Mutating a minibinder against a Spirochaetota acyl-CoA thioesterase

The starting design is a 69-residue minibinder, and its target is an acyl-CoA thioesterase from Spirochaetota, possibly one domain of the protein. All structures and binding changes here are computed by a model, not measured.

Target sequence: MYTYPIVVQFEDIDSYGIIHHPKVLYYMERARVNFFNDNGISIKTEKNGLVLRNINIQLKSQILMFDTLILELTTKHIDTYRFTFHYEIKRSGKLMTVSETEMVIINLETKKLIPIPEHILKVLKQIQSDAQ

Starting design: SIEFTVRLGGARIDVRASRDGDGTIRISASVFDDDDDDDDFDDADADAVSYLLKYLIERAIVLMERLYN

In silico complex, binder last:
């Protein structure tokens, strides 16, 4: 499991005086980018790109300005060509958001899916949860 | 609950959004390649499809919040 701390900022909330939802997609992206960076992995290169194919989100409780959050990142499913990130965003242990993103890697020149490179597979397996 | 589909090039994006009785907002979006062989990732740029997917999810969240205020 990889953990990523978040403090919700004013600019994360739309300011038109109506109820706004935090930009949880930005927190998820920062978490996965920092996970790869902490492991010395550059996913986006001049040849390869990381692409989302599927996303699901459950917004269970509203996240408010200045909340202090922990995002827990795991890998739930790894195939030859795709993997799924699982995200849980918690405030003091309370589950606020649950999400999954199905990710693929493409060759930017050919636009075709490539098999997940071994050095990336190794890192994804380090945070893999096969638990129920 | 809402469901809608957006096409960009050869890609189709299906979005579903709903709100449970307990207030949980559920959103999902999927990218499908209709009638493509195995040549490439459709005519649409992969970055453009990813951007559109994220944009549609954010707009769906806003819509669900406004519908149930």

The binder's third strand pairs with a target strand, with Ile25, Ile27, Ala29 and Val31 making backbone hydrogen bonds to target Leu59, Ile57, Ile55 and Arg53, respectively. The binder's helix lays Leu53, Ile57 and Ile61 over a patch that includes target Leu25, Leu52, Ile55 and Leu59, while its loop residue Phe41 rests on target Val51, Arg53 and Ile106. Each candidate mutates the current lead, initially this design, and is compared with it.

1. Asp40Asn with Phe41Tyr is predicted to be neutral. Tyr41 adds a hydrogen bond to target Arg53 but gives up the phenylalanine's packing against target Val51 and Ile106, possibly an even exchange. Asn40 finds no lasting partner. The starting design remains the lead.

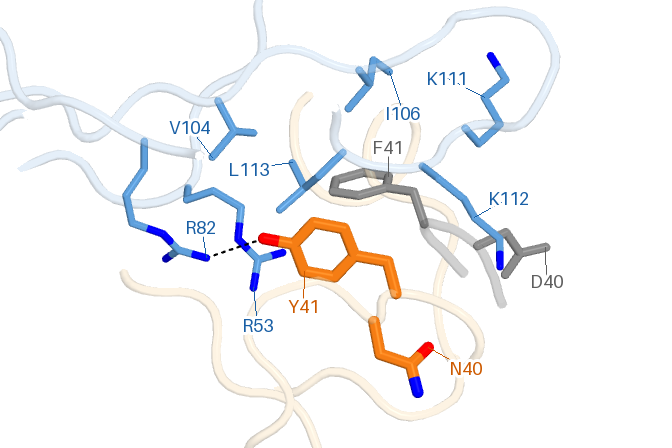
Phe41Tyr and Asp40Asn near target Arg53, Ile106 and Lys111, with old side chains gray, new ones orange and target residues blue. Dashes in these pictures mark polar contacts in a single prediction; the text follows the consensus of the predictions, so the two can differ.

2. Ser30Asn with Lys54Tyr comes out ahead in the prediction. Binder position 54 trades a salt bridge with target Glu29 for packing against target Leu25 and Tyr26 and a hydrogen bond to target Arg32. Tyrosine plausibly suits this mixed surface, offering both a ring and a hydroxyl. Asn30 leans on target Asn54 without the serine's hydrogen bond. Neither mutation is tested alone, and both carry forward.

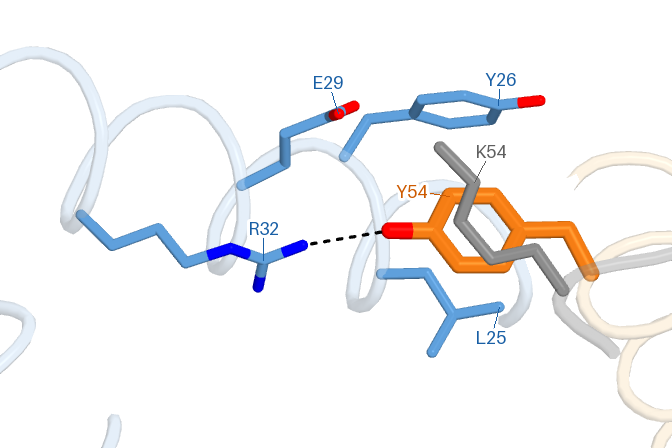
Lys54Tyr with target Leu25, Tyr26, Glu29 and Arg32.

3. Arg26Val, Ser28Asn and Asp38Glu leave predicted binding unchanged. Val26 loses the arginine's hydrogen bond and packing with target Gln58, but also removes a positive charge near target Lys60. Asn28 gains a hydrogen bond to target Asn56, and Glu38 only grazes the target. Gains and losses may cancel, and the lead stays.

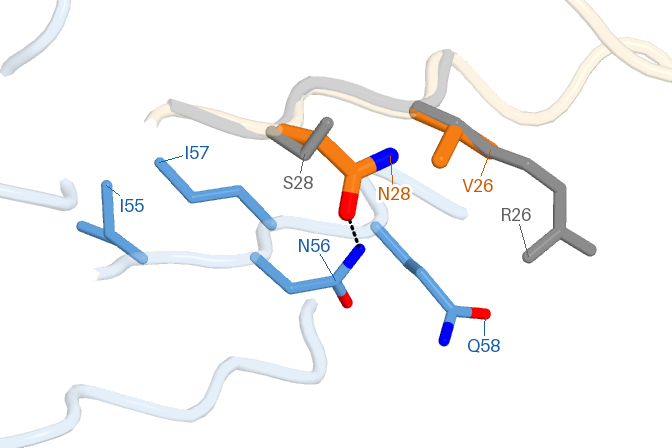
Arg26Val and Ser28Asn beside target Ile55, Asn56, Ile57 and Gln58.

4. Val31Leu, Asp34Lys and Leu53Met are computed to make little difference and are not kept. Leu31 preserves the backbone pairing and packing with target Arg53, Met53 sits more closely against target Leu52, and Lys34 stays clear of the target. Both interface positions appear to tolerate a similar hydrophobic side chain.

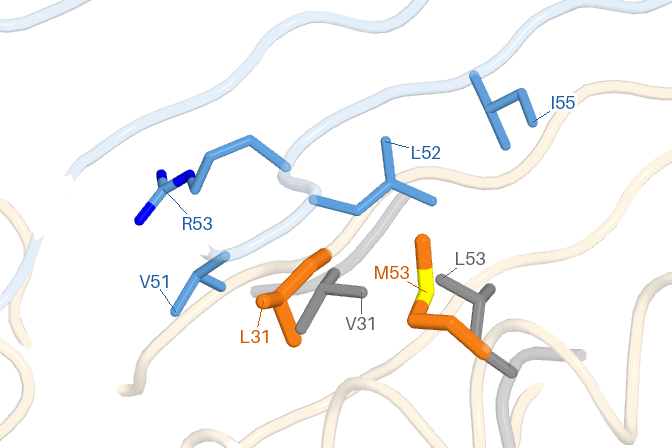
Val31Leu and Leu53Met with target Val51, Leu52, Arg53 and Ile55.

5. With Asn30Thr, Asp43Gly and Glu58Asp, the candidate ranks level with the lead, which stays. Thr30 hydrogen-bonds to target Asn54, though binder Val31 loses its packing against target Arg53. The shorter Asp58 still reaches target Pro22, and binder position 43 has no stable contact in either form.

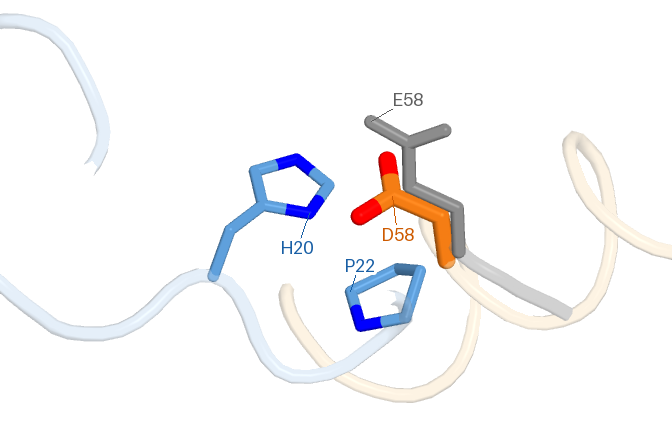
Glu58Asp near target His20 and Pro22.

6. Ile27Val with Asn30Thr is predicted to be neutral and is set aside. Val27 keeps the backbone bond to target Ile57, which needs no particular side chain, and Thr30 again bonds to target Asn54. The binder's helix gains packing through Leu53 and Val62, while its Tyr54 loses touch with target Tyr26.

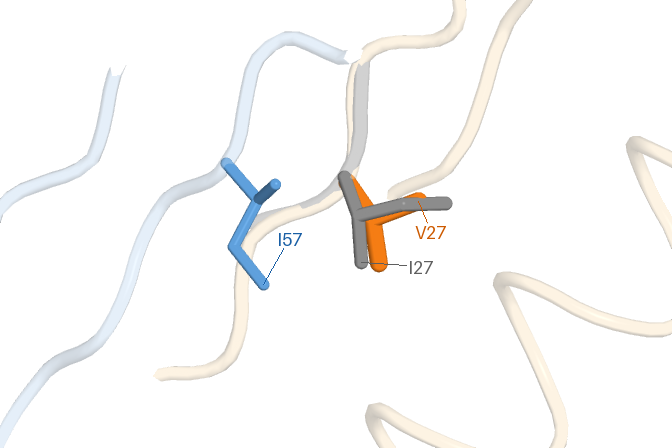
Ile27Val next to target Ile57.

7. Combining Ile27Val, Asn30Thr and Glu58Asp leaves predicted binding where it was. Contacts with target Ile57, Asn54 and Pro22 persist, and the backbone of binder Ala29 adds a hydrogen bond to target Asn54. An extra modelled bond evidently does not guarantee a higher rank, and the lead is unchanged.

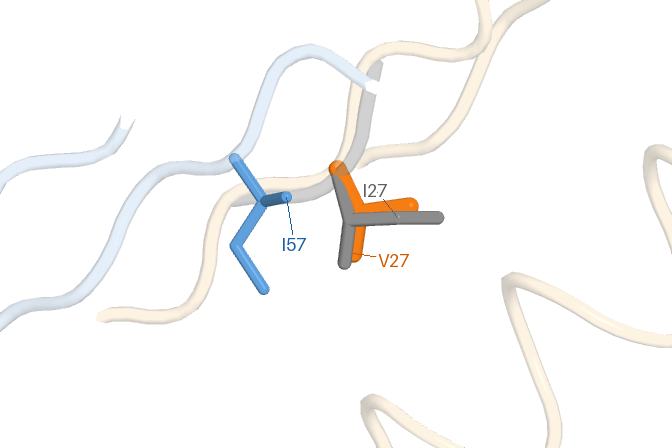
Ile27Val with target Ile57.

8. Ser28Phe, Ala29Leu and Val31Gln together are computed to be unfavorable and are dropped. Phe28 gains packing against target Asn56 and Leu29 against target Ile55, while Gln31 keeps its hold on target Arg53 and adds a backbone bond to target Asn54. These contacts do not explain the decline. Three larger neighbors may strain the strand, but that is a guess.

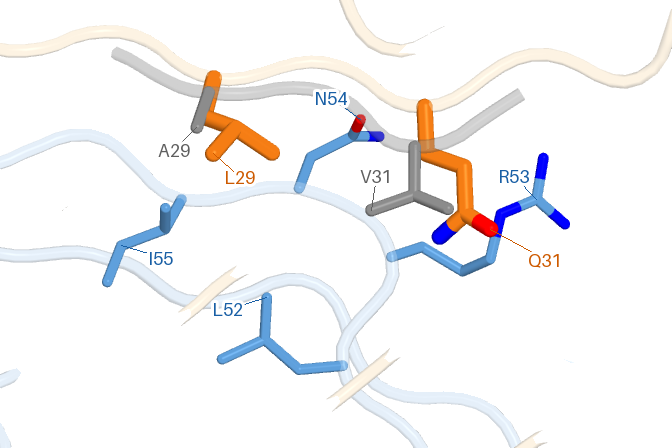
Val31Gln and Ala29Leu along target Leu52, Arg53, Asn54 and Ile55.

9. Asp40Trp, Ala46Tyr and Tyr54Val rank about even with the lead and are not adopted. Val54 only brushes target Leu25 and cannot make the tyrosine's bond to target Arg32. Tyr46, however, settles against target Val51 and Ile106, which alanine scarcely reached, so one ring may compensate for another. Trp40 finds no consistent contact.

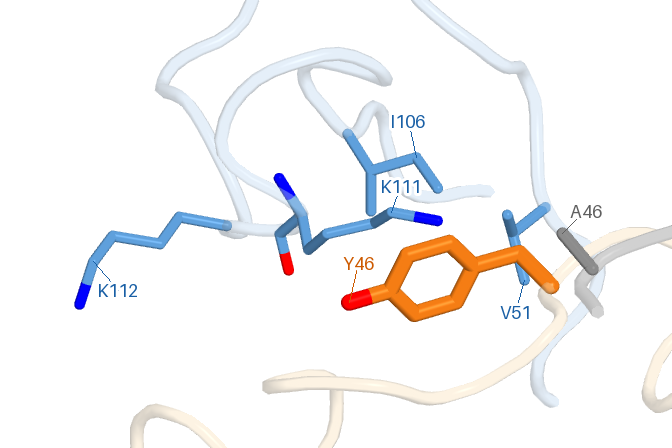
Ala46Tyr among target Val51, Ile106, Lys111 and Lys112.

10. Asp38Glu, Ala46Pro and Ile57Val improve predicted binding. Pro46 nestles against target Ile106 and Lys111, Val57 retains contact with target Leu25 and Ile55, and Glu38 skims target Arg82 and Leu113. Elsewhere, binder Ser50 bonds to the backbone of target Leu52, and binder Phe41 reaches target Leu113. Proline is often comfortable near the start of a helix and may help seat this one, although its share is not isolated. All three mutations enter the lead.

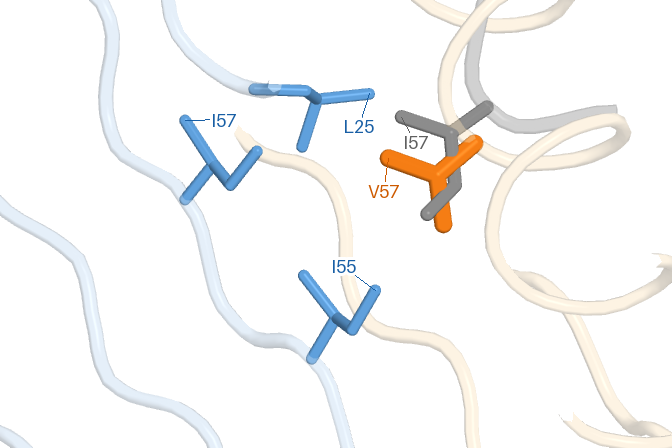
Ile57Val with target Leu25, Ile55 and Ile57.

11. Arg26Gln with Val31Arg comes out behind in the prediction, so the lead stays. Gln26 still touches target Gln58 but loses the hydrogen bond. Arg31 keeps the backbone pairing while placing a positive charge beside target Arg53, and binder Phe41 loses contact with that same residue. Repulsion is a plausible cause, though the two mutations are not separated.

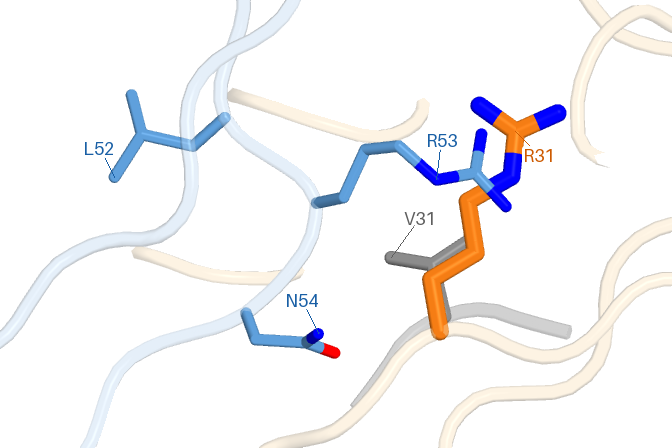
Val31Arg beside target Leu52, Arg53 and Asn54.

12. For Ile27Val, Val31Leu and Pro46Ile, predicted binding is unchanged, and none is kept. The strand pairing holds, and Ile46 meets target Ile106 and Lys111 just as proline does, suggesting that nonpolar bulk matters more here than proline itself. Binder Phe41 gains a backbone bond to target Lys111, while the helix loses some contact with target Leu52 and Ile55.

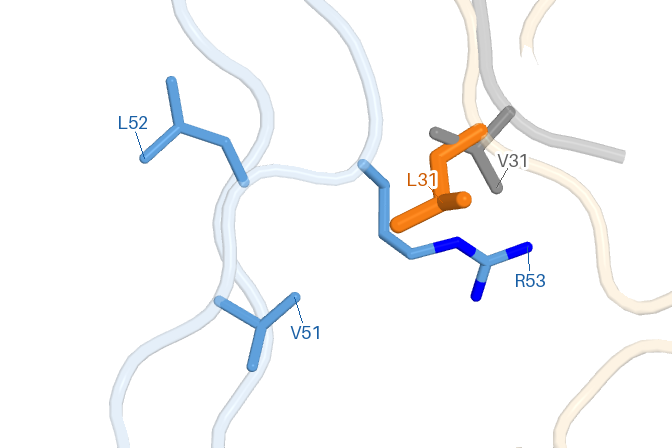
Val31Leu with target Val51, Leu52 and Arg53.

13. Thr24Glu with Leu53Glu is predicted to be strongly deleterious and is discarded. Glu24 looks well matched, gaining a salt bridge with target Lys60 and a hydrogen bond to target Gln58. Glu53, however, presses a charge against hydrophobic target Leu52 and Ile55. Stripping water from a carboxylate without supplying a partner is costly, making this the likelier culprit, consistent with the earlier tolerance of uncharged methionine.

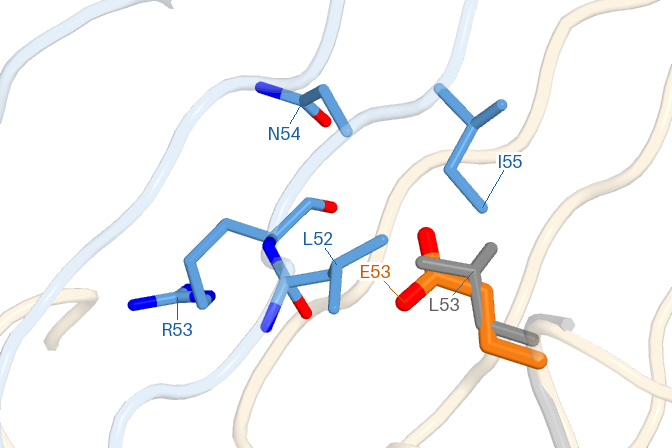
Leu53Glu against target Leu52, Arg53, Asn54 and Ile55.

14. Gly23Ala, Val31Ala and Arg66Lys reduce predicted binding and are left behind. Ala31 still pairs with and touches target Arg53, Ala23 remains marginal to target Leu59, and Lys66 loses a faint contact with target Asp14. Binder Ile61 and Phe41 also slip from target Leu59 and Leu113, respectively. Alanine offers less bulk and favors strands less than valine, but the contacts identify no clear cause.

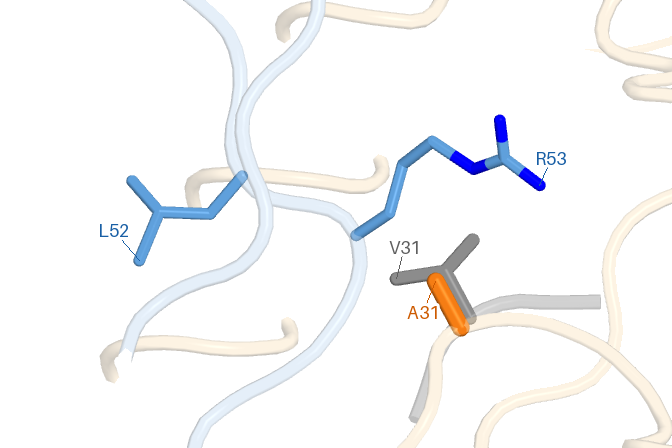
Val31Ala beside target Leu52 and Arg53.

15. Ile27Phe, Ala29Glu and Ile61Ala rank far lower, and the lead stays. The model cannot place this binder reliably, so the new contacts are unknown. In the lead, binder Ile27 and Ala29 pair with target Ile57 and Ile55, while binder Ile61 covers target His21, Pro22 and Leu59. Adding bulk and charge to the strand while trimming the helix could disrupt the binder's fold or its fit.

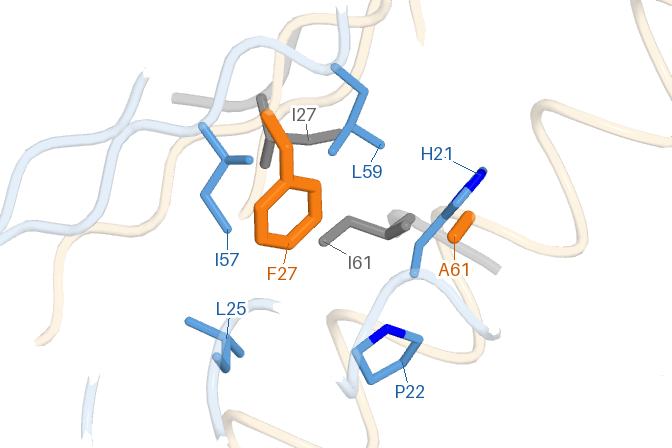
Ile27Phe and Ile61Ala with target His21, Pro22, Leu25, Ile57 and Leu59.

16. Val31Leu with Tyr51Arg is computed to be neutral and is not carried forward. Leu31 again maintains the contacts with target Arg53, here adding a backbone bond to target Asn54. Binder position 51 engages the target neither as tyrosine nor as arginine, which may be why the new charge is tolerated.

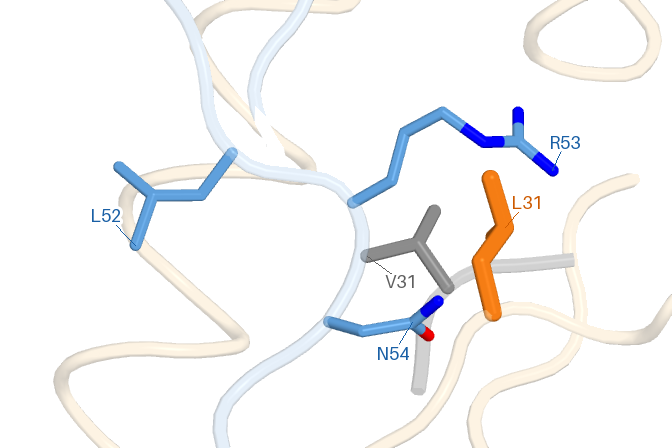
Val31Leu along target Leu52, Arg53 and Asn54.

17. Ser28Asn, Phe41Leu and Ser50Arg are predicted to be beneficial. Arg50 exchanges the serine's contacts with target Val51 and Leu52 for a salt bridge with target Glu29, the acid that binder Lys54 originally engaged. Asn28 hydrogen-bonds to target Asn54. Leu41 gives up all the phenylalanine's packing, so that loop contact seems dispensable here. The salt bridge is an attractive explanation but is not tested alone. All three mutations join the lead.

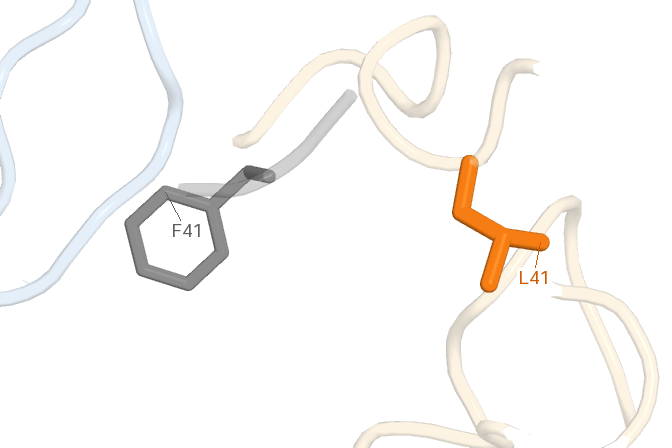
Phe41Leu, with the old binder laid onto the new pose and no target residue close enough to be drawn.

18. Ala44Val, Tyr54Gly and Glu58Asp are computed to be unfavorable and are not kept. Gly54 loses the tyrosine's bond to target Arg32 and nearly all its packing across target Leu25, Glu29, Leu52 and Ile55. Asp58 no longer reaches target Pro22, and Val44 remains peripheral to target Lys111. Glycine is the main suspect, since it both empties the site and tends to destabilize helices. Valine at binder position 54 is tolerated in candidate 9, though alongside a new ring at 46.

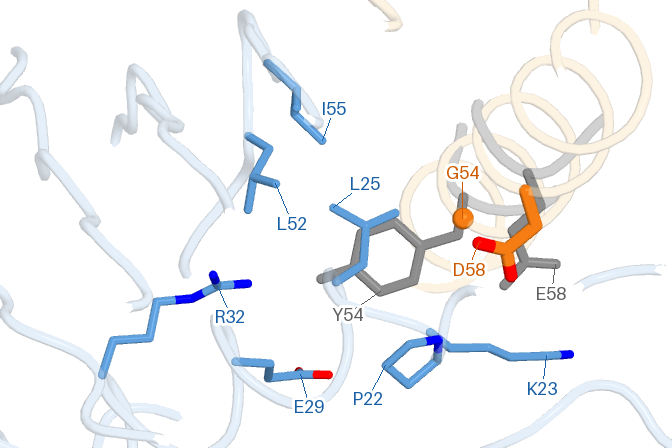
Tyr54Gly and Glu58Asp with target Pro22, Leu25, Glu29, Arg32, Leu52 and Ile55.

The best design overall is candidate 17, which ranks far above the start and has a confidently predicted interface. It carries Ser28Asn, Ser30Asn, Asp38Glu, Phe41Leu, Ala46Pro, Ser50Arg, Lys54Tyr and Ile57Val.

Final design: SIEFTVRLGGARIDVRASRDGDGTIRINANVFDDDDDEDDLDDADPDAVRYLLYYLVERAIVLMERLYN

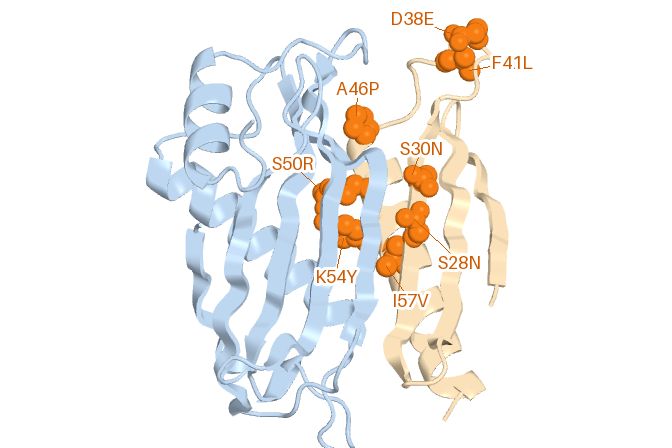
The whole final complex, with the target pale blue, the binder pale orange and side chains that differ from the start as orange spheres.

For this target, the predictions favor a strand paired through binder positions 25, 27, 29 and 31, backed by a helix with a hydrophobic face. On the strand, they accept isoleucine or valine at 27 and valine or leucine at 31, with alanine retained at 29 and asparagines at 28 and 30 bonding to target Asn54. On the helix, they favor nonpolar side chains at 53, 57 and 61 over target Leu52, Ile55, Leu25 and Leu59. The best combination adds a nonpolar residue at binder 46 against target Ile106, arginine at 50 for target Glu29, and tyrosine at 54 reaching target Arg32.

The predictions disfavor combinations that put charge at binder 29 or 53, place arginine beside target Arg53, crowd the strand, or shrink binder 31, 54 or 61 to alanine or glycine. Because mutations always arrive in groups, these preferences for single positions remain inferences.